# Designing a small binder for the thioesterase YigI

How can a helical protein grip a surface where charges surround a small oily patch? That is the problem posed by this site on YigI, a medium/long-chain acyl-CoA thioesterase from Pseudomonadota, where helical leucines lie among strands and loops bearing arginines and acids. All structures and outcomes here are model predictions, and none comes from experiment.

The target sequence: MNNKPDRLSLEEIQANFDKSPSISTLGLQALSLDYEAAEITVRMPLNPSLERVAGTKQFHGGPIASFVDTVGDYAIGMLLGGGVPTINIRIDYLKPAVGDALTAVARVRRTGRTVTVVDIDVMNEQDQLVAMGRGTYATLVG

The starting binder, 91 residues long: DEAIIAFLRRALAAMREEGLDEDNDDYWLAGRALRRAEESGPDDARMFDLLFLFLRQSPEYAREFARELLPFIDADDEDRAALRRFLRRYQ

Modelled complex:
Amino acid sequence: MNNKPDRLSLEEIQANFDKSPSISTLGLQALSLDYEAAEITVRMPLNPSLERVAGTKQFHGGPIASFVDTVGDYAIGMLLGGGVPTINIRIDYLKPAVGDALTAVARVRRTGRTVTVVDIDVMNEQDQLVAMGRGTYATLVG
Amino acid sequence: DEAIIAFLRRALAAMREEGLDEDNDDYWLAGRALRRAEESGPDDARMFDLLFLFLRQSPEYAREFARELLPFIDADDEDRAALRRFLRRYQ
């Protein structure tokens, strides 16, 4: 992977996850990216602070919403050199998110002068869709 | 290199004939890619990022790009290799 001036590498994205006060609480692991597809894959391992009820291994909906927003942001942000402001997000929680980790795949659907639309799928370890979202981001504020 | 610039110029001209301008997302993306190529050279990483965003959301132009330009795109760096892989999906 070349480290071009306006792109974020996978390592740079991981560093951004780790140093953000809010995002770092999720423990995100940047797994892969594909610049030409405008797609990023991120893992969120379970930790006790993310549980809905202690000991159940079920993710609370709040961390899932933050996960969706963050991964959607970086699907376009990795091409722009950094995260961009969220205009809105919509999340459908489709089934209880139980397990040791969740994986989100975010894909840019359309980019324009002022707005980018991103779709995000959240899967459990059995590759079942537990949540899905759409984010709208302000791409020219940068 | 010069082929990418020539294609972008033709795409923008075709879009202008249809009445599109900078308020149209596809026109704007193609225009930004062209400007980067003209200002910073045809190897500019930002040009390729914008080009991919444009081609991915404009499959008719992606097919035209693949048909006309794939034979002229060398795989001599990562961006061009990625572009060749992308365009093969549209042949």
């Amino acid at each position: 992977m070349n480290n071009k001036p306006d792109r974020l590498s996978l390592e740079e994205i991981q560093a951004n996850f780790d140093k953000s006060p809010s995002i770092s609480t999720l423990g995100l692991q940047a797994l892969s990216l594909d610049y030409e597809a405008a797609e990023i894959t991120v893992r969120m391992p379970l930790n006790p602070s993310l549980e809905r009820v202690a000991g159940t291994k079920q993710f609370h909906g709040g961390p899932i919403a933050s996960f969706v927003d963050t991964v959607g942001d970086y699907a376009i942000g990795m091409l722009l050199g950094g995260g961009v402001p969220t205009i809105n997000i919509r999340i459908d929680y489709l089934k209880p998110a139980v397990g040791d980790a969740l994986t989100a795949v975010a894909r840019v659907r359309r980019t324009g002068r002022t707005v980018t639309v991103v779709d995000i799928d959240v899967m459990n370890e059995q590759d079942q869709l537990v949540a899905m979202g759409r984010g709208t981001y302000a791409t020219l504020v940068g | 290199d010069e082929a990418i610039i020539a294609f972008l110029r033709r795409a923008l001209a075709a879009m202008r004939e249809e009445g599109l301008d900078e308020d149209n997302d596809d026109y704007w993306l193609a225009g930004r890619a062209l400007r980067r190529a003209e200002e910073s050279g045809p190897d500019d990483a930002r040009m390729f990022d914008l080009l991919f965003l444009f081609l991915r959301q404009s499959p008719e132009y992606a097919r035209e790009f693949a048909r006309e330009l794939l034979p002229f795109i060398d795989a001599d760096d990562e961006d061009r290799a990625a572009l060749r892989r992308f365009l093969r999906r549209y042949q």

Each design makes replacements in the running best, initially the starting binder, and is compared with it. Replaced residues always belong to the binder.

## Around the target's N-terminal loop

What happens with Glu78Arg and Asp79Glu in helix 5, where Glu78 has no steady partner and Asp79 forms a salt bridge with target Arg7? The pair is predicted to be tolerated, with no gain, and is not kept. Glu79 only grazes that arginine and Arg78 brings a like charge near it, but a new bridge from binder Arg46 to target Asp6 may compensate.

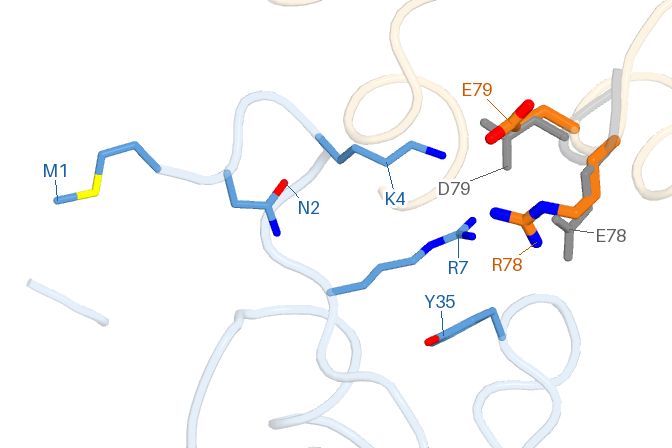
Glu78Arg and Asp79Glu near target Lys4, Arg7 and Tyr35, with old side chains gray, new ones orange and target residues blue. The close-ups each come from a single predicted structure, whose polar contacts are dashed; a bond that most other predictions lack is treated as absent in the text.

How do Arg46Asn, Asp49Phe and Phe86Tyr fare? In helix 3, Arg46 touches target Asp6 and hydrogen-bonds to the target's Leu79 backbone, while Asp49 bridges to target Arg7 and touches Leu79; Phe86 brushes target Glu36. A weaker binder is expected. The model finds no reliable placement, perhaps because two polar links are removed together.

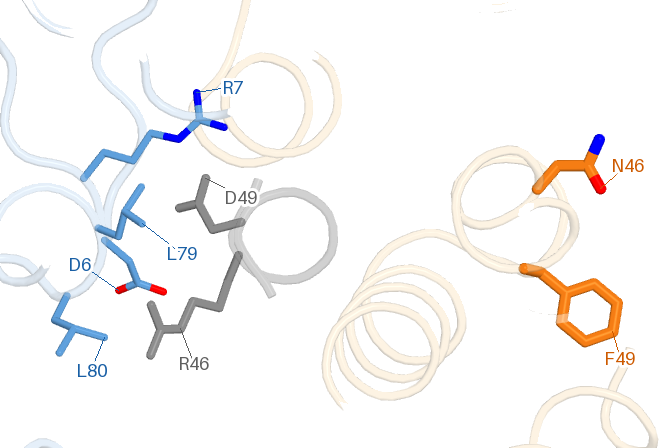
Asp49Phe and Arg46Asn, overlaid on the earlier pose, with target Asp6, Arg7, Leu79 and Leu80.

What about Arg46Trp and Asp49Glu, at those same contacts with target Asp6, Arg7 and Leu79? These are predicted to be damaging. The pose is again uncertain, so a poor fit for the bulky ring or longer acid is only a guess.

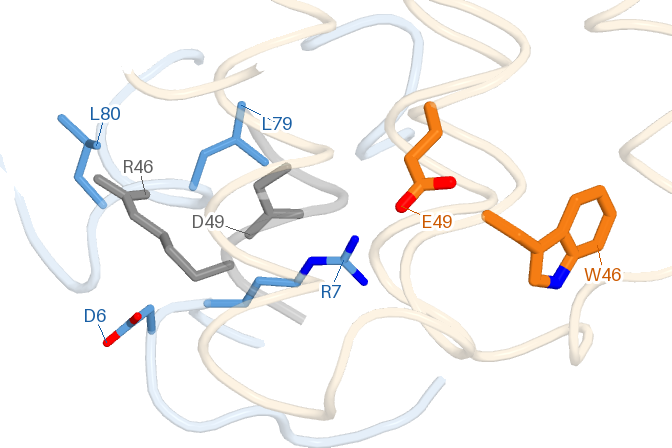
Asp49Glu and Arg46Trp, overlaid on the earlier pose, with target Asp6, Arg7, Leu79 and Leu80.

And Arg46Lys with Asp79Asn, changing the residue against target Asp6 and Leu79 and the helix 5 partner of target Arg7? This design is expected to be a far stronger binder and becomes the running best. Lys46 hydrogen-bonds to the backbones of both Asp6 and Leu79, while Asn79 hardly reaches Arg7. Lysine's compact tip may suit those backbone groups, though either replacement could be responsible.

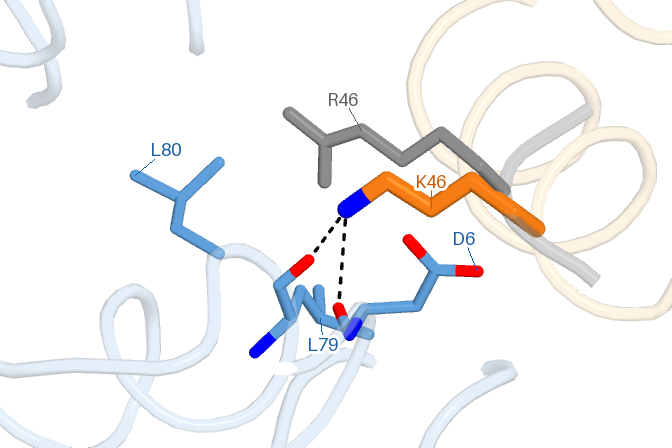
Arg46Lys beside target Asp6, Leu79 and Leu80.

## The target's leucines and the Arg110 strand

What follows from Asp26Gln, Trp28Leu and Phe52Lys? In helix 2, Asp26 pairs with target Arg110 and Trp28 lies against target Gly112 and Arg113; Phe52, in helix 3, rests on target Glu36. The prediction is a much weaker binder. No dependable pose emerges, possibly because a charge pair and two rings vanish at once.

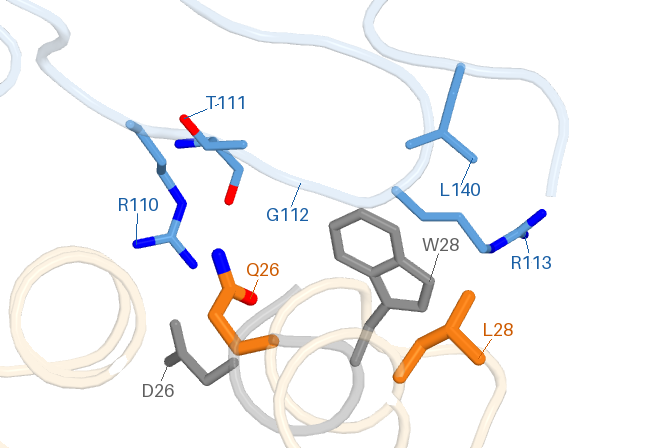
Trp28Leu and Asp26Gln, overlaid on the earlier pose, with target Arg110 through Arg113.

What do Asp49Ser and Leu50Tyr do, given that Asp49 meets target Arg7 and Leu79 while Leu50 has no lasting contact? They are predicted to be highly advantageous and join the running best. Ser49 hydrogen-bonds to the target's Leu79 backbone, and Tyr50 reaches target Leu80 and Val141. Binder Lys46 loses its earlier backbone bonds, but a small hydroxyl beside a larger ring plausibly fits the leucine patch more closely.

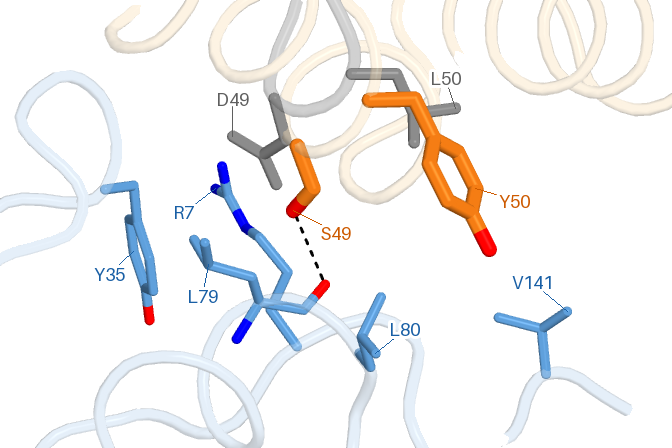
Asp49Ser and Leu50Tyr with target Arg7, Leu79, Leu80 and Val141.

Now take Phe48Ile and Gln57Ala in helix 3. What results when Phe48 skims target Arg7, and Gln57 lies along target Arg110 and Thr111, bonding to the latter's backbone? The pair is predicted to be severely damaging. The complex cannot be placed with confidence; alanine's inability to supply that side-chain bond may contribute.

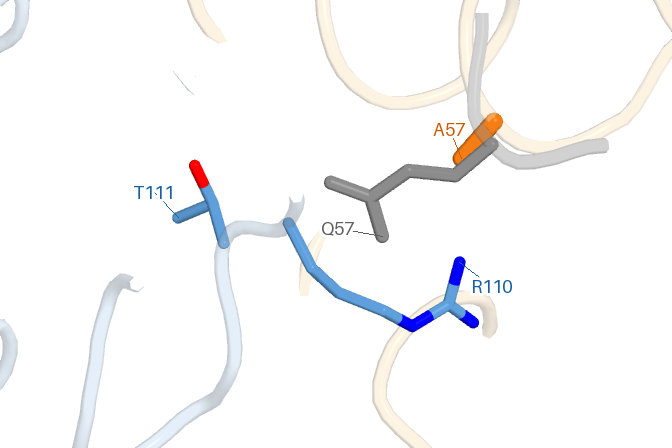
Gln57Ala beside target Arg110 and Thr111.

Where do Lys46Leu, Tyr50Glu and Leu53Phe lead? Lys46 touches target Asp6 and now bonds to the target's Leu80 backbone, Tyr50 covers target Leu80 and Val141, and Leu53 sits against target Leu79 and Thr111. A far weaker binder is expected. Leu46 and Phe53 touch additional residues, but Glu50 finds no partner and binder Arg36 loses its bridge to target Asp6. Extra nonpolar contact apparently cannot offset the losses.

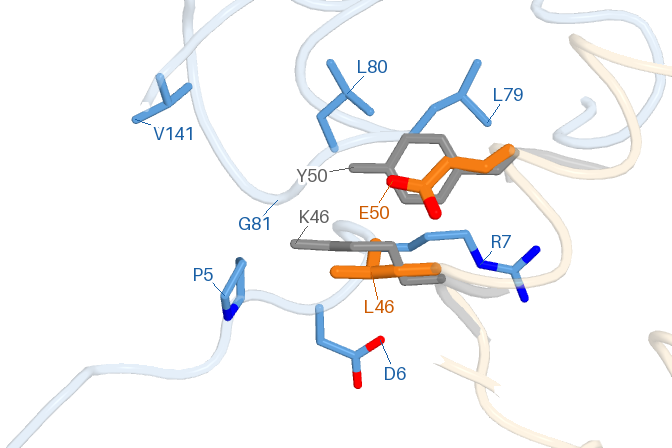
Lys46Leu and Tyr50Glu with target Asp6, Arg7, Leu80 and Val141.

How about Met47Tyr and Tyr50Trp, where Met47 has no regular partner and Tyr50 covers target Leu80 and Val141? Heavy damage is predicted. With no trustworthy pose, crowding by the larger rings remains conjecture.

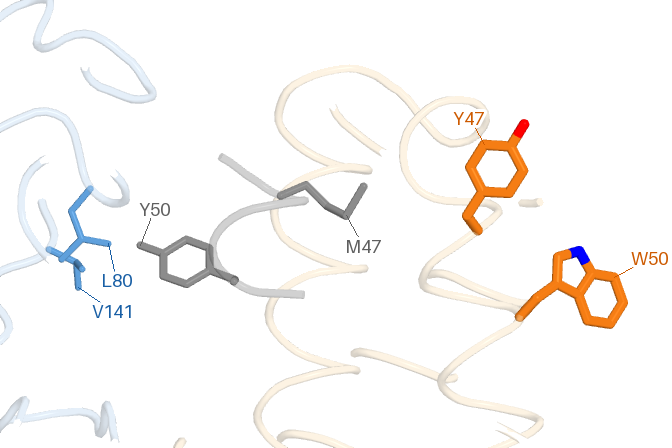
Tyr50Trp and Met47Tyr, overlaid on the earlier pose, with target Leu80 and Val141.

What comes of Arg32His, Ser49Thr and Asn79Gln? Arg32 touches target Val141, Ser49 bonds to the target's Leu79 backbone, and Asn79 by now bonds to target Arg7. Predicted binding is much weaker. His32 loses contact, Thr49 touches Leu79 without the hydrogen bond, and Gln79 only brushes Arg7. Binder Tyr50 also leaves target Leu80, suggesting that the fit depends on exact side-chain shape.

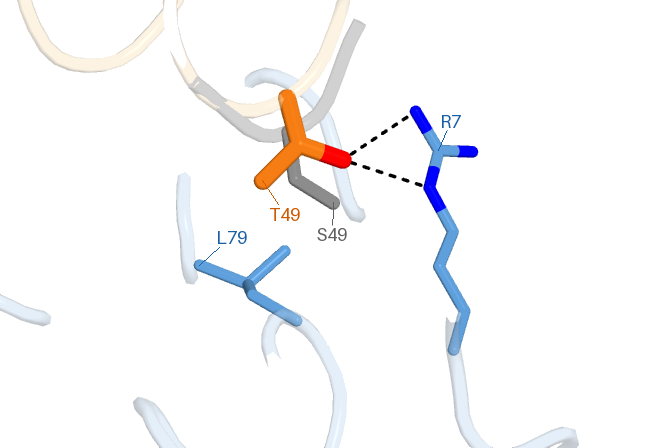
Ser49Thr beside target Arg7 and Leu79.

What if Asp25Gly accompanies Gln57Asn? Asp25 bridges to target Arg110, touches Gly112 and bonds to the Arg113 backbone, while Gln57 bonds to the target's Thr111 backbone. This design is expected to be a far weaker binder. Asn57 keeps its bond, but Gly25 makes only faint contact, so the missing acid is a plausible cause, though not an isolated one.

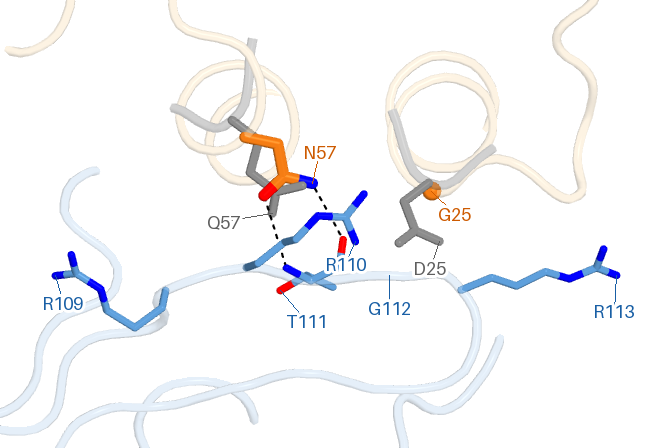
Gln57Asn and Asp25Gly with target Arg109 through Arg113.

How does helix 3 respond to Phe52Leu and Leu53Lys, at its contacts with target Glu36 and with target Leu79 and Thr111, respectively? The replacements are predicted to be very damaging. The binder has no convincing placement, perhaps because lysine brings a charge into a largely nonpolar contact.

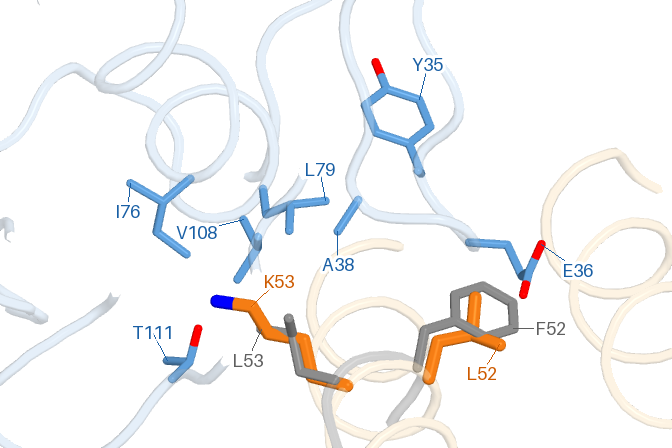
Leu53Lys and Phe52Leu, overlaid on the earlier pose, with target Glu36, Ile76, Leu79 and Thr111.

## The flanking loops and helix 3

What is the effect of Trp28Asp and Arg89Ser, when Trp28 spans target Gly112, Arg113, Thr139 and Val141, and Arg89 in helix 5 pairs with target Glu36? A much weaker binder is predicted. Asp28 touches only Arg113, and Ser89 has no steady partner. Losing the broad ring, the salt bridge or both probably explains it.

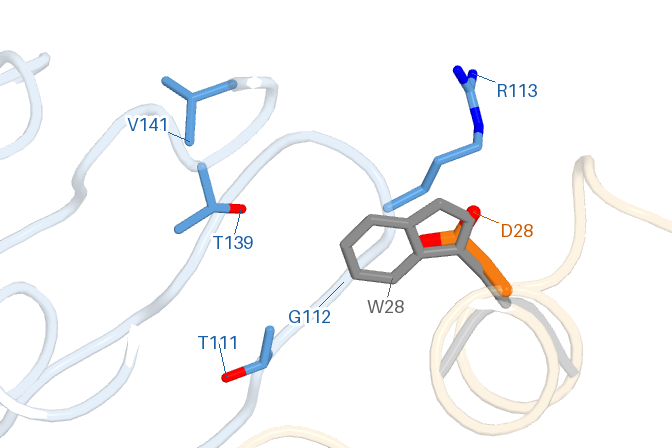
Trp28Asp with target Gly112, Arg113, Thr139 and Val141.

What about Asp44Asn, Ala45Asp and Tyr61Trp? Loop residue Asp44 sits near the like-charged target Asp6, Ala45 touches target Arg7 from helix 3, and Tyr61 in helix 4 has no stable contact. The set is predicted to be advantageous and enters the running best. Asn44 hydrogen-bonds to Asp6, Asp45 gains a salt bridge and a backbone hydrogen bond with Arg7, and Trp61 finds no partner. Better charge matching is the likely reason, though the three are not tested separately.

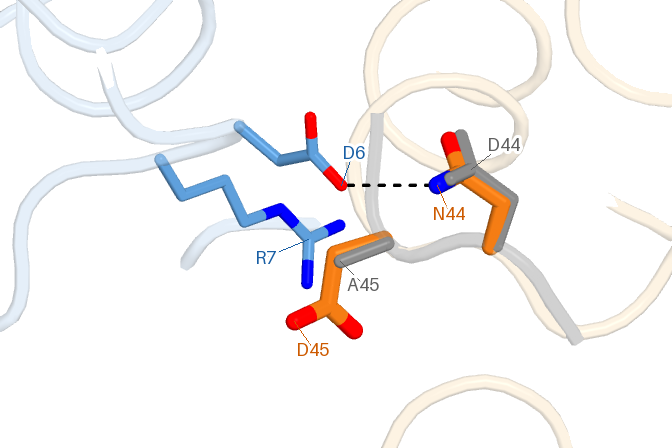
Ala45Asp and Asp44Asn beside target Asp6 and Arg7.

Ser49 and Asn79 both now hydrogen-bond to target Arg7, and Ser49 also to the target's Leu79 backbone, so what do Ser49Asp and Asn79Asp bring? The expectation is a far weaker binder. Asp49 bridges to Arg7 but lacks the backbone bond, Asp79 lies near the like-charged target Glu36, and binder Asn44 and Asp45 lose hydrogen bonds. The added acids may disrupt the network around Arg7.

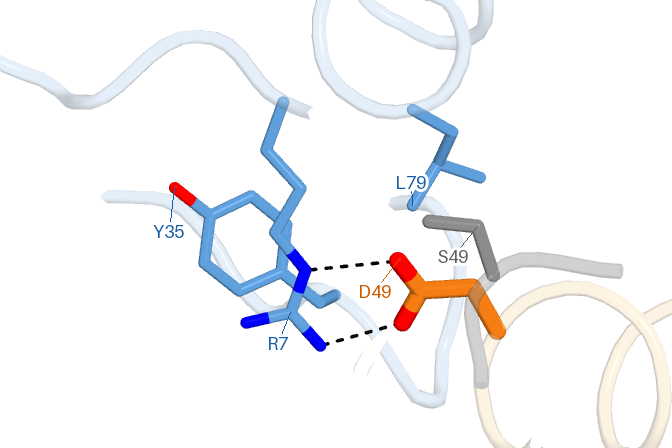
Ser49Asp with target Arg7, Tyr35 and Leu79.

How do Asp26Asn, Lys46Ala and Gln57Glu compare, given the old residues' respective links to target Arg110 and the target's Leu80 and Thr111 backbones? They are predicted to be strongly damaging. The pose is unreliable, possibly because several polar anchors change together.

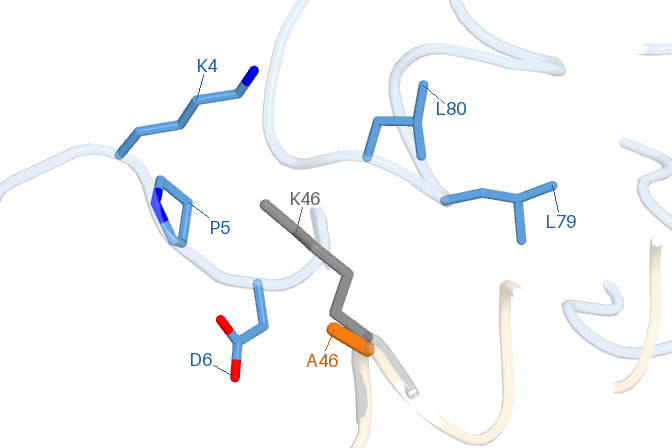
Lys46Ala, overlaid on the earlier pose, with target Lys4, Asp6, Leu79 and Leu80.

What happens with Ser49Trp and Tyr50Phe, where Ser49 bonds to target Arg7 and Leu79 and Tyr50 rests on target Leu80? A far weaker binder is expected. The model settles on no firm pose; tryptophan may be too large for the serine's place, though tyrosine's hydroxyl is lost too.

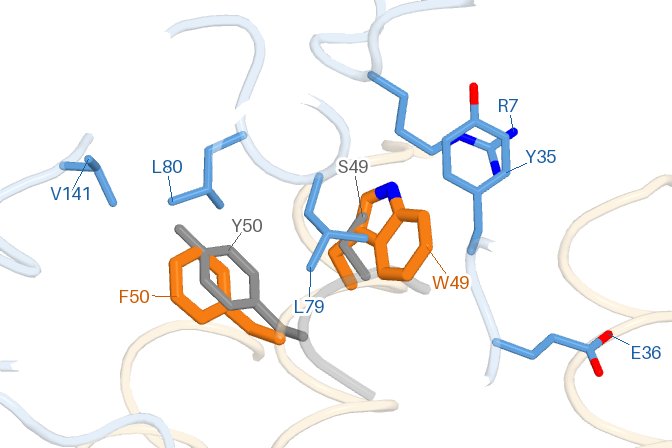
Ser49Trp and Tyr50Phe with target Arg7, Leu79 and Leu80.

And Glu22Val with Leu53Phe, where loop residue Glu22 grazes target Arg113 and Leu53 meets target Leu79 and Thr111? The predicted damage is large. No credible pose is available to explain it, although both designs carrying Phe53 fare poorly, hinting at limited room.

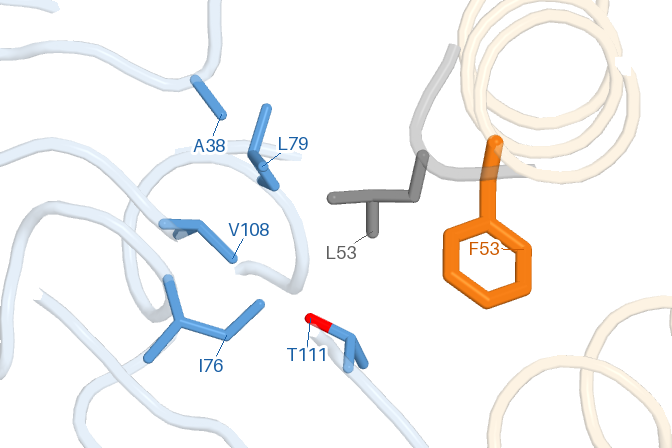
Leu53Phe, overlaid on the earlier pose, with target Ile76, Leu79, Val108 and Thr111.

## The whole interface

The best design carries Asp44Asn, Ala45Asp, Arg46Lys, Asp49Ser, Leu50Tyr, Tyr61Trp and Asp79Asn. It has a confidently modelled interface and is expected to be a far stronger binder than the start.

Its sequence: DEAIIAFLRRALAAMREEGLDEDNDDYWLAGRALRRAEESGPDNDKMFSYLFLFLRQSPEWAREFARELLPFIDADDENRAALRRFLRRYQ

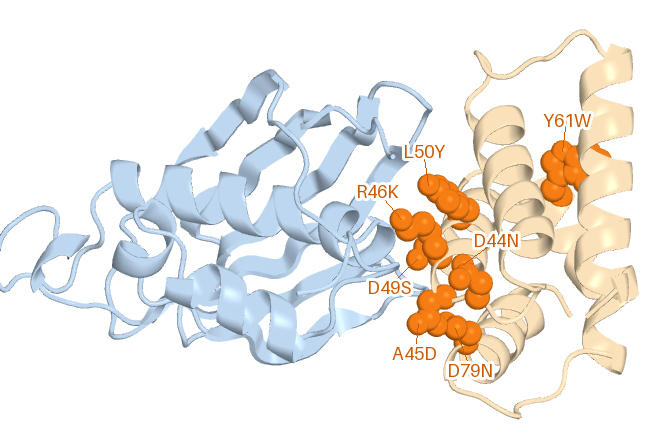
The final complex, with the target pale blue, the binder pale orange and side chains that differ from the start as orange spheres.

The predictions favor a helix 3 fitted closely to target Leu79 and Leu80, with lysine at binder position 46 and a small serine at 49 bonding to their backbones, and Tyr50 and Leu53 covering their side chains. Facing target Asp6 and Arg7, they favor neutral amides at binder positions 44 and 79 and an acid at 45. Along target Arg110 to Arg113, they favor keeping the binder's acids at 25 and 26, the broad Trp28 ring and the hydrogen-bonding Gln57, while binder Phe52 and Arg89 meet target Glu36.

Since the replacements come in groups, individual preferences remain inferences. The modelled results argue against bulk at binder position 49, larger side chains or charges at 50 and 53, extra acids around target Arg7, and giving up backbone hydrogen bonds for nonpolar contact.